# Nanobody design review: an Enterobacter PerC family transcriptional regulator

The target is a PerC family transcriptional regulator from Enterobacter, possibly a single domain of it: MVIIPDVMHDPVALKLESAKFWRRAATRWLYVLNRCHNKEQQEAIRRRRDFCIKMSKEKNSTDNLMHYI

The starting binder is a nanobody (VHH): QVQLQESGGGLVQAGGSLRLSCAASGSLSGDNVGGWYRQAPGKQRELVAAIEDDDDTYYANSVKGRFTISRDNAANTVYLQMNSLKPEDTAVYYCNVLDFPDPFEVDDYWGQGTQVTVSS

Computed backbone of the complex, before any changes:
Amino acid sequence: MVIIPDVMHDPVALKLESAKFWRRAATRWLYVLNRCHNKEQQEAIRRRRDFCIKMSKEKNSTDNLMHYI
Amino acid sequence: QVQLQESGGGLVQAGGSLRLSCAASGSLSGDNVGGWYRQAPGKQRELVAAIEDDDDTYYANSVKGRFTISRDNAANTVYLQMNSLKPEDTAVYYCNVLDFPDPFEVDDYWGQGTQVTVSS
């Protein structure tokens, strides 16, 4: 069985990522994950959510540079 | 059901300004994300600007410093102020609203689009 992560499109999550609203995107990927039953797709979605969480932490640090640097 | 109505498009000379409006008919929750996308002929639709309910904003690099997104929650309206327009900004502009009535559901609304044409 071959999983093609590019075909796993949730338009809401992708829009949120494009706007760099990473925390909302991560929450949306969790919703998508919970409705997915294919194990390989689940792993792909989990990795996508982990990326959004990482980006959320980096964006938060940048947005508050004057307070943390 | 929410419907979005864009207005404010048209023909303008380079260097000019336009202000787009996107009015929502119906009830939105207090938790939504507004955005403007554009699509030029032969290109994919691209995100131009977006605004969260806490007024955190996003701008594409190609419009930073020239475009300003804002909202009026009392009027359920999202605005895009477009200054210093260039021919490259010519596109159909689409309003998008992601409405979050609870943490697990989202309603994804699109307008029908408004043409912006910037002549040199």

The site is mostly helical. Target V12, L16, A19, L30 and Y31, with F21 in a loop, offer hydrophobic surface, while target K15, K20, R24, R28 and K59 supply positive charge. Numbering runs sequentially along each chain, without an antibody scheme.

In the starting design, binder D31 in CDR1 and E52 and D53 in CDR2 all form salt bridges with target R24. CDR2 also covers target F21, and CDR3 lies across target V12, K15 and L16, reaching as far as Y31. All structures and binding outcomes here are computer predictions, with no measurement behind them. The baseline is the best design at each point.

## D108→W

With D108→W in the sequence, predicted affinity is lower. The CDR3 aspartate forms a salt bridge with target K15, whereas the tryptophan variant has no reliable pose. Lost charge or added bulk could be responsible. The starting design remains the baseline.

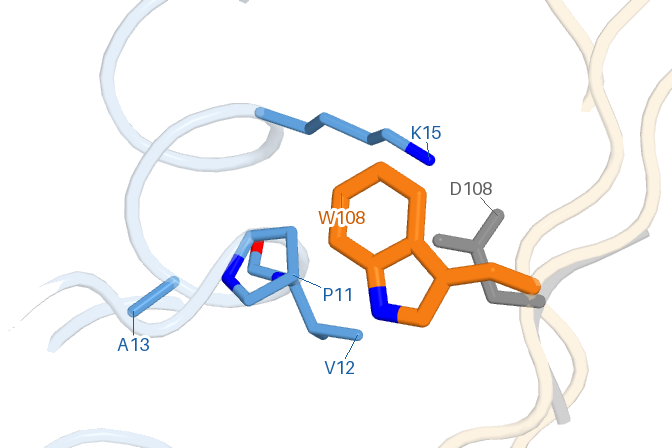
D108→W laid onto the earlier pose, with the old side chain gray, the new one orange, and target P11, V12, A13 and K15 blue. The close-ups each come from a single predicted structure, whose polar contacts are dashed; the text follows the consensus of the predictions, so the two can differ.

## D53→S

The D53→S change increases the binder's predicted affinity. In CDR2, a salt bridge with target R24 becomes a hydrogen bond. Binder D31 and E52 already pair with that arginine, so a neutral serine may relieve crowding of negative charge. The change is carried forward.

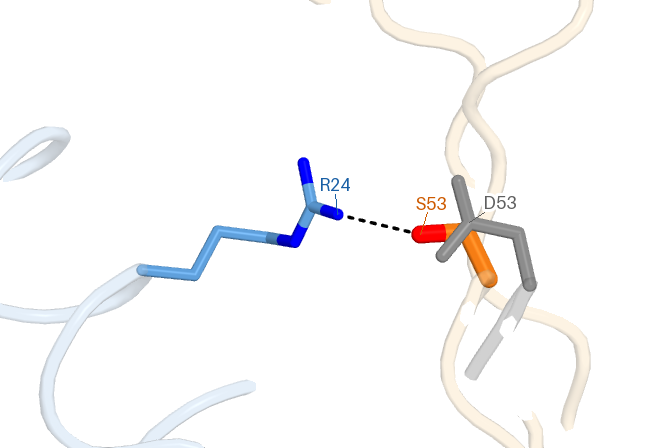
D53→S beside target R24.

## F100→S and F104→Y

For the variant combining F100→S and F104→Y, computed affinity falls sharply. In the baseline's CDR3, F100 rests against target L16 and R24, and F104 against target T27, L30 and Y31. The variant cannot be placed with confidence. One change removes a ring and the other adds a hydroxyl, but their effects are not separated here. Neither is kept.

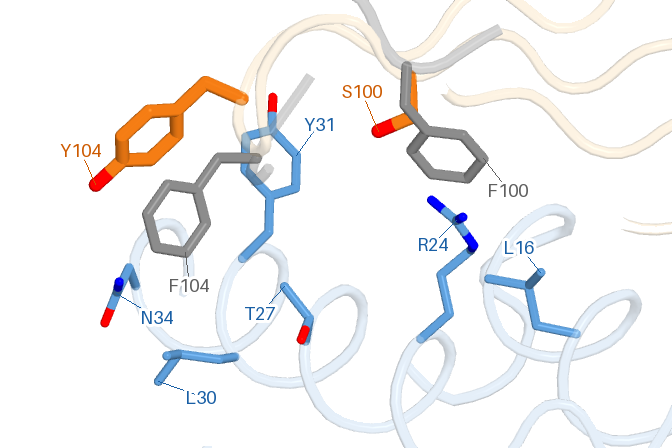
F100→S and F104→Y on the earlier pose, with target L16, R24, T27, L30, Y31 and N34.

## D108→S

Owing to D108→S, the modelled complex weakens greatly. Serine cannot reproduce the salt bridge with target K15, and no dependable pose emerges. Since a small replacement loses ground as well as a large one, missing charge is a likelier explanation than bulk.

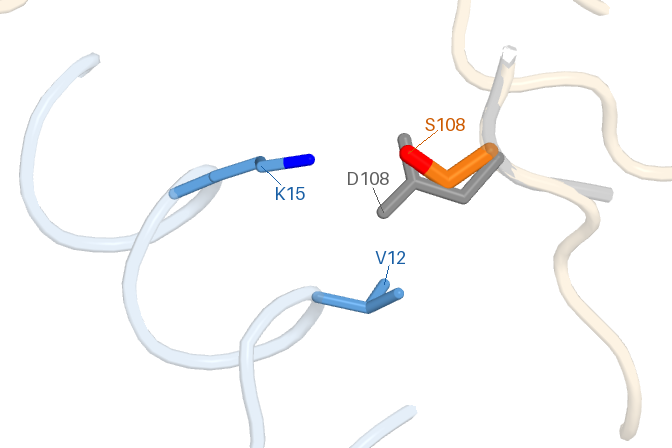
D108→S on the earlier pose, with target V12 and K15.

## L98→E

L98→E leaves a much weaker predicted binder, with an uncertain pose. The CDR3 leucine nestles against target V12, K15 and L16. Although a lysine is nearby, this patch is largely hydrocarbon, and burying a carboxylate there is probably costly.

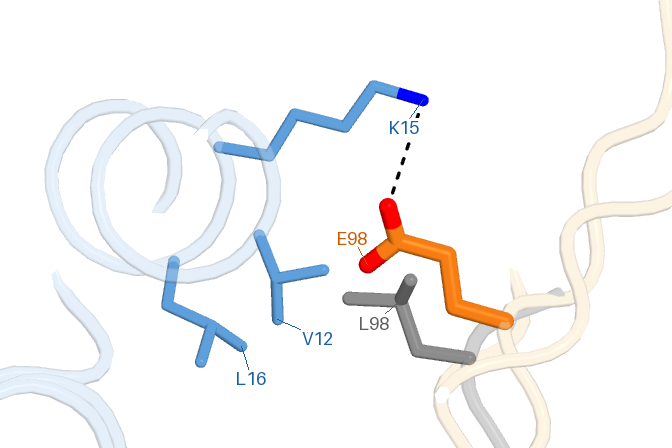
L98→E with target V12, K15 and L16.

## Y58→G

Once Y58→G is in place, expected affinity is about the same. The CDR2 tyrosine covers target A19, K20 and F21, while glycine only grazes A19 and F21. Binder S53 also loses its hydrogen bond to target R24. Neither that bond nor the ring appears essential, but the baseline stays as it is.

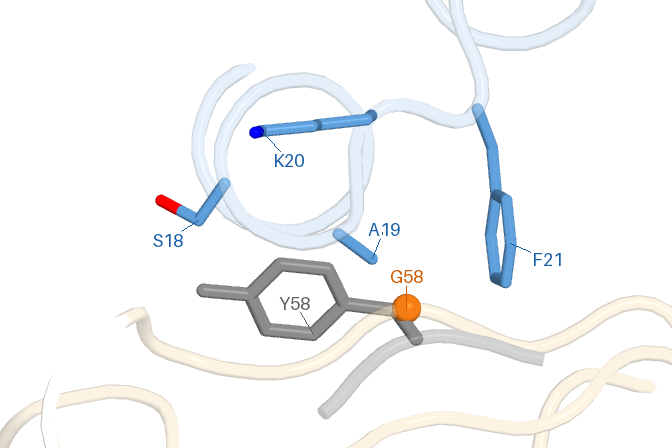
Y58→G with target S18, A19, K20 and F21.

## N96→K

In CDR3, N96→K greatly decreases predicted affinity. The baseline's asparagine only brushes target K15, and the lysine variant finds no convincing pose. A longer, positive side chain may repel K15, so even a marginal contact can restrict what fits.

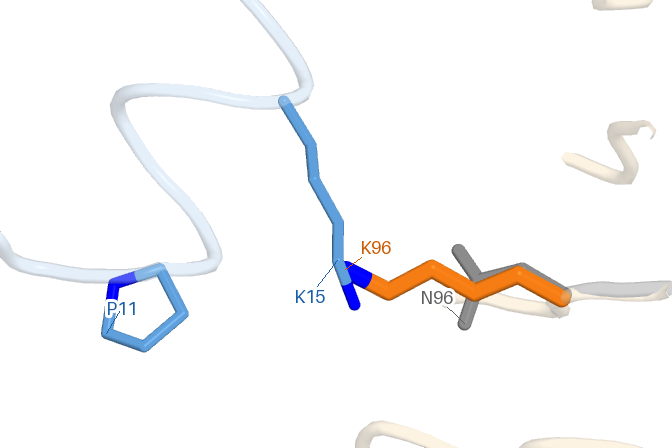
N96→K on the earlier pose, with target P11 and K15.

## D56→L

The D56→L variant's computed affinity drops steeply. In CDR2, the aspartate forms a salt bridge with target K59; with leucine, the binder's placement is unresolved. Leucine offers the lysine neither charge nor a hydrogen bond, which may explain the loss.

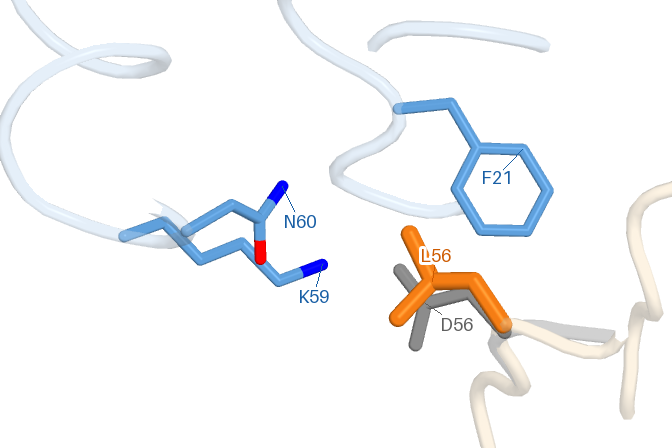
D56→L with target F21, K59 and N60.

## Y58→F and F104→I

With Y58→F and F104→I together, the modelled complex weakens. Binder residue 58 keeps target A19 and K20 but loses F21. Binder residue 104 keeps target Y31 but loses T27 and L30. The earlier tolerance of glycine at 58 casts suspicion on the smaller side chain at 104, though neither change is tested alone. Both are dropped.

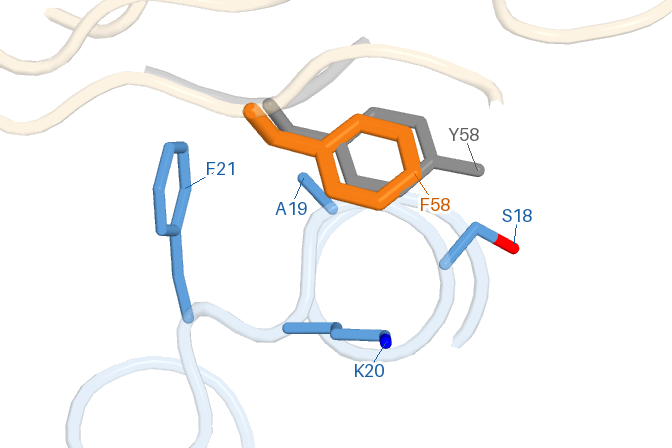
Y58→F with target S18, A19, K20 and F21.

## F100→G

F100→G makes the nanobody a far weaker binder in the prediction. Glycine removes the CDR3 ring that lies against target L16 and R24, and no trustworthy pose remains. Lost packing and a looser loop could both contribute, in keeping with the earlier variant that carried serine here.

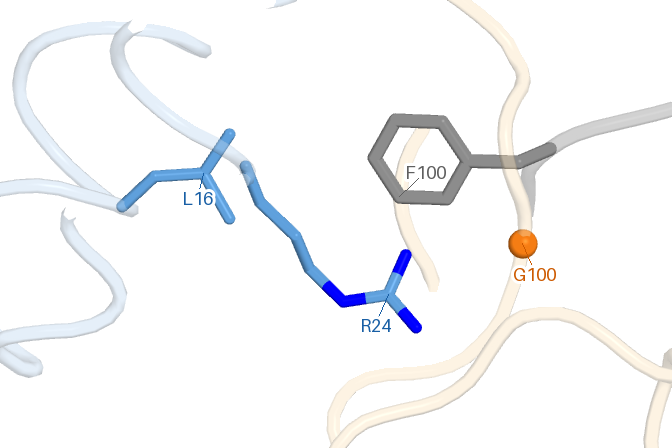
F100→G with target L16 and R24.

## E52→K

With E52→K in the sequence, predicted affinity is far lower. The CDR2 glutamate lies against target F21 and R24 and forms a salt bridge with the latter. The lysine variant cannot be positioned reliably, plausibly because it brings a positive charge up to the arginine.

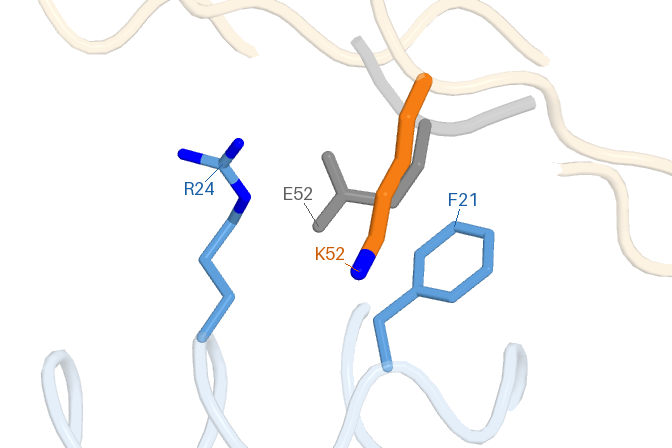
E52→K on the earlier pose, with target F21 and R24.

## D108→T

The D108→T change sharply decreases computed affinity and leaves the pose in doubt. Like serine, threonine offers a hydroxyl where aspartate has a salt bridge with target K15. Polarity alone seems insufficient at this CDR3 position.

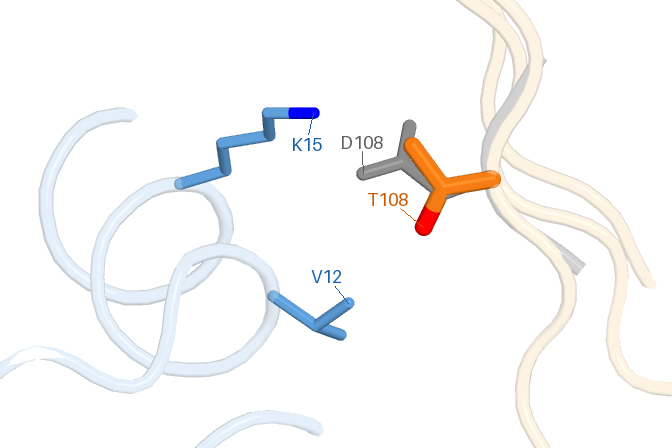
D108→T on the earlier pose, with target V12 and K15.

## Y58→G and F100→Y

For the variant pairing Y58→G with F100→Y, predicted affinity increases. Binder G58 again gives up packing on target A19, K20 and F21, and binder Y100 keeps target R24 but loses L16. Elsewhere, binder D108 gains contact with target V12, binder S53 loses its hydrogen bond to target R24, and binder K64 approaches the like-charged target K20.

Y58→G alone made little difference on this same baseline, so the gain points to F100→Y, at least alongside glycine. Tyrosine preserves a ring against the arginine, but the contacts do not explain its advantage. Both changes enter the baseline.

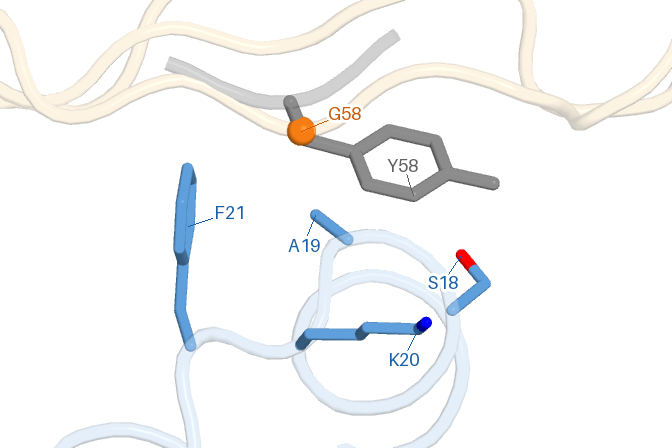
Y58→G with target S18, A19, K20 and F21.

## V33→M

As a result of V33→M, the modelled complex becomes much weaker. The CDR1 valine sits against target F21 and R24, and the methionine variant has no well-defined pose. Both side chains are hydrophobic, which suggests a space suited to a short, branched one.

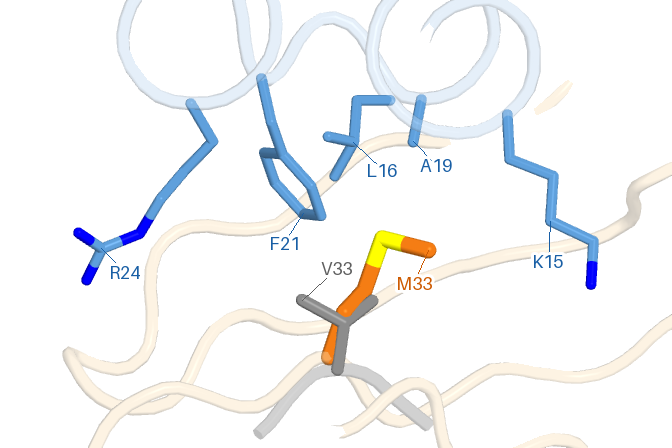
V33→M with target K15, L16, A19, F21 and R24.

## E52→Q

E52→Q yields a stronger predicted binder. Glutamine stays against target F21, while a hydrogen bond replaces the salt bridge and packing with target R24. As at binder position 53, a neutral polar group does better than an acid, perhaps because it costs less to bury. The earlier lysine result therefore seems to reflect what lysine adds, more than the lost salt bridge. This variant becomes the baseline.

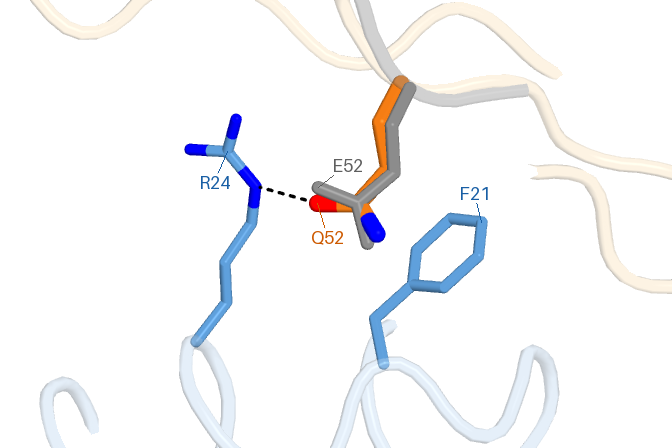
E52→Q with target F21 and R24.

## D31→S and Q52→E

Once D31→S and Q52→E are both present, expected affinity is far lower. In the baseline, binder D31 forms a salt bridge with target R24, while binder Q52 hydrogen-bonds to it and touches target F21. The variant has no credible pose. Q52→E alone would restore the previous baseline, which has one, so losing the CDR1 aspartate probably adds to the damage. Neither change is kept.

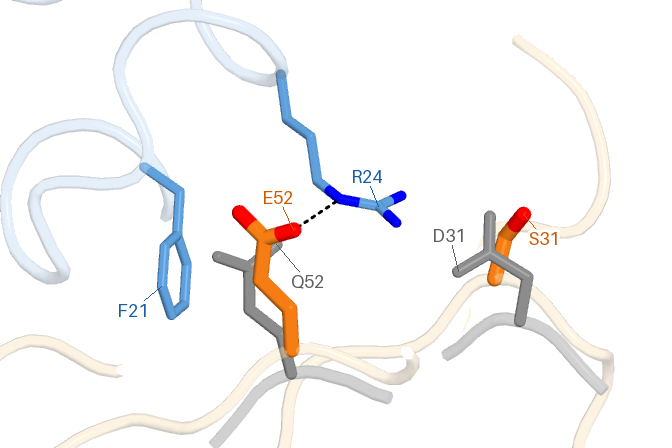
D31→S and Q52→E with target F21 and R24.

## D108→I

Within CDR3, D108→I greatly reduces predicted affinity. The aspartate now touches target V12 as well as pairing with K15. Isoleucine might suit the valine but cannot balance the lysine's charge, and the binder's placement again becomes uncertain.

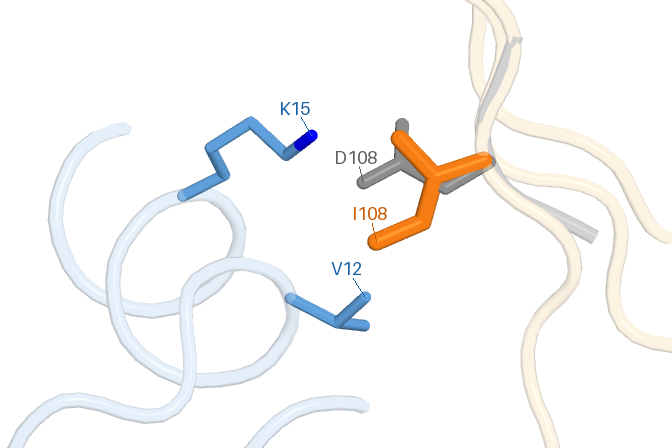
D108→I on the earlier pose, with target V12 and K15.

## V106→F

The V106→F variant's computed affinity falls steeply. The CDR3 valine contacts target V12, and phenylalanine reaches target R28 as well. Binder Q52 gains packing on target R24, binder N96 trades packing for a hydrogen bond with target K15, and binder D108 loses target V12. These contacts do not readily explain so large a loss, though the ring may disturb the loop's fit.

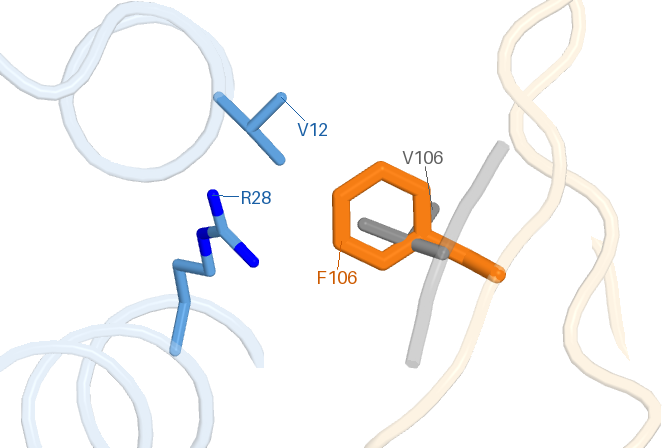
V106→F with target V12 and R28.

## T57→I

After T57→I, the modelled complex holds about as well as before. Either side chain at this CDR2 position only skims target F21, so the extra hydrophobic surface probably has little to act on. The baseline keeps threonine.

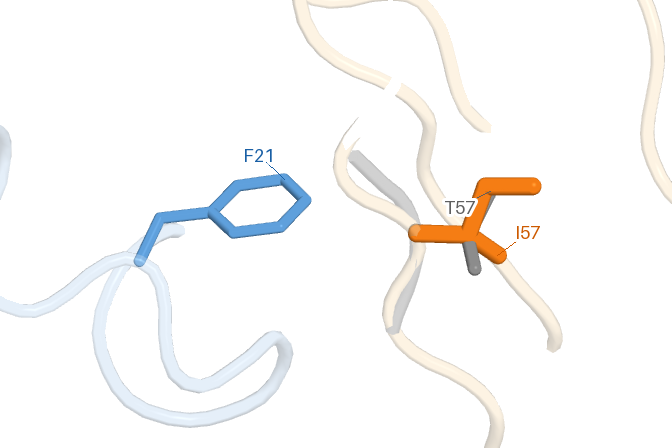
T57→I beside target F21.

## The final design and what the target wants

The best design carries E52→Q, D53→S, Y58→G and F100→Y: QVQLQESGGGLVQAGGSLRLSCAASGSLSGDNVGGWYRQAPGKQRELVAAIQSDDDTGYANSVKGRFTISRDNAANTVYLQMNSLKPEDTAVYYCNVLDYPDPFEVDDYWGQGTQVTVSS

It is predicted to bind far better than the starting design, with moderate confidence in the modelled interface.

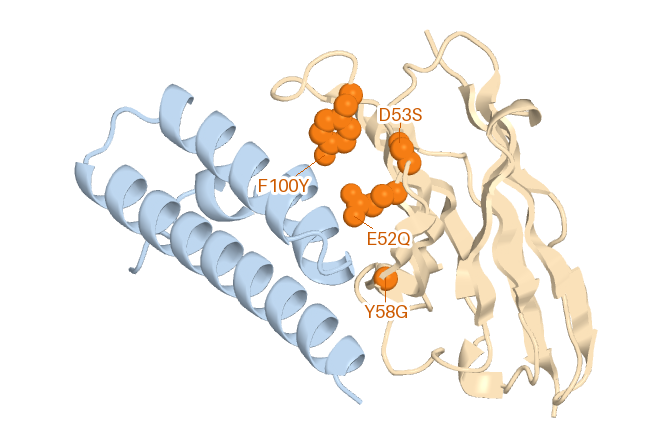
The final complex, with the target pale blue, the binder pale orange and side chains that differ from the start as orange spheres.

The predictions favor acids at particular places: binder D108 against target K15, binder D56 against target K59 and, on less direct evidence, binder D31 against target R24. Around that same arginine they prefer neutral polar residues at binder positions 52 and 53, so a basic site does not call for an acid at every contact.

For packing, they favor a compact binder V33 against target F21 and R24, binder L98 and V106 around target V12, and an aromatic ring at binder position 100 against target R24, with tyrosine preferred alongside G58. Binder F104, on target T27 and L30, seems worth retaining, although it is only ever changed together with another residue. Binder position 57 tolerates isoleucine, and 58 can do without its ring.

In the binder, the predictions argue against lysine at 52 or 96, an acid at 98, larger side chains at 33 or 106, removing the ring at 100, and giving up the negative charge at 56 or 108.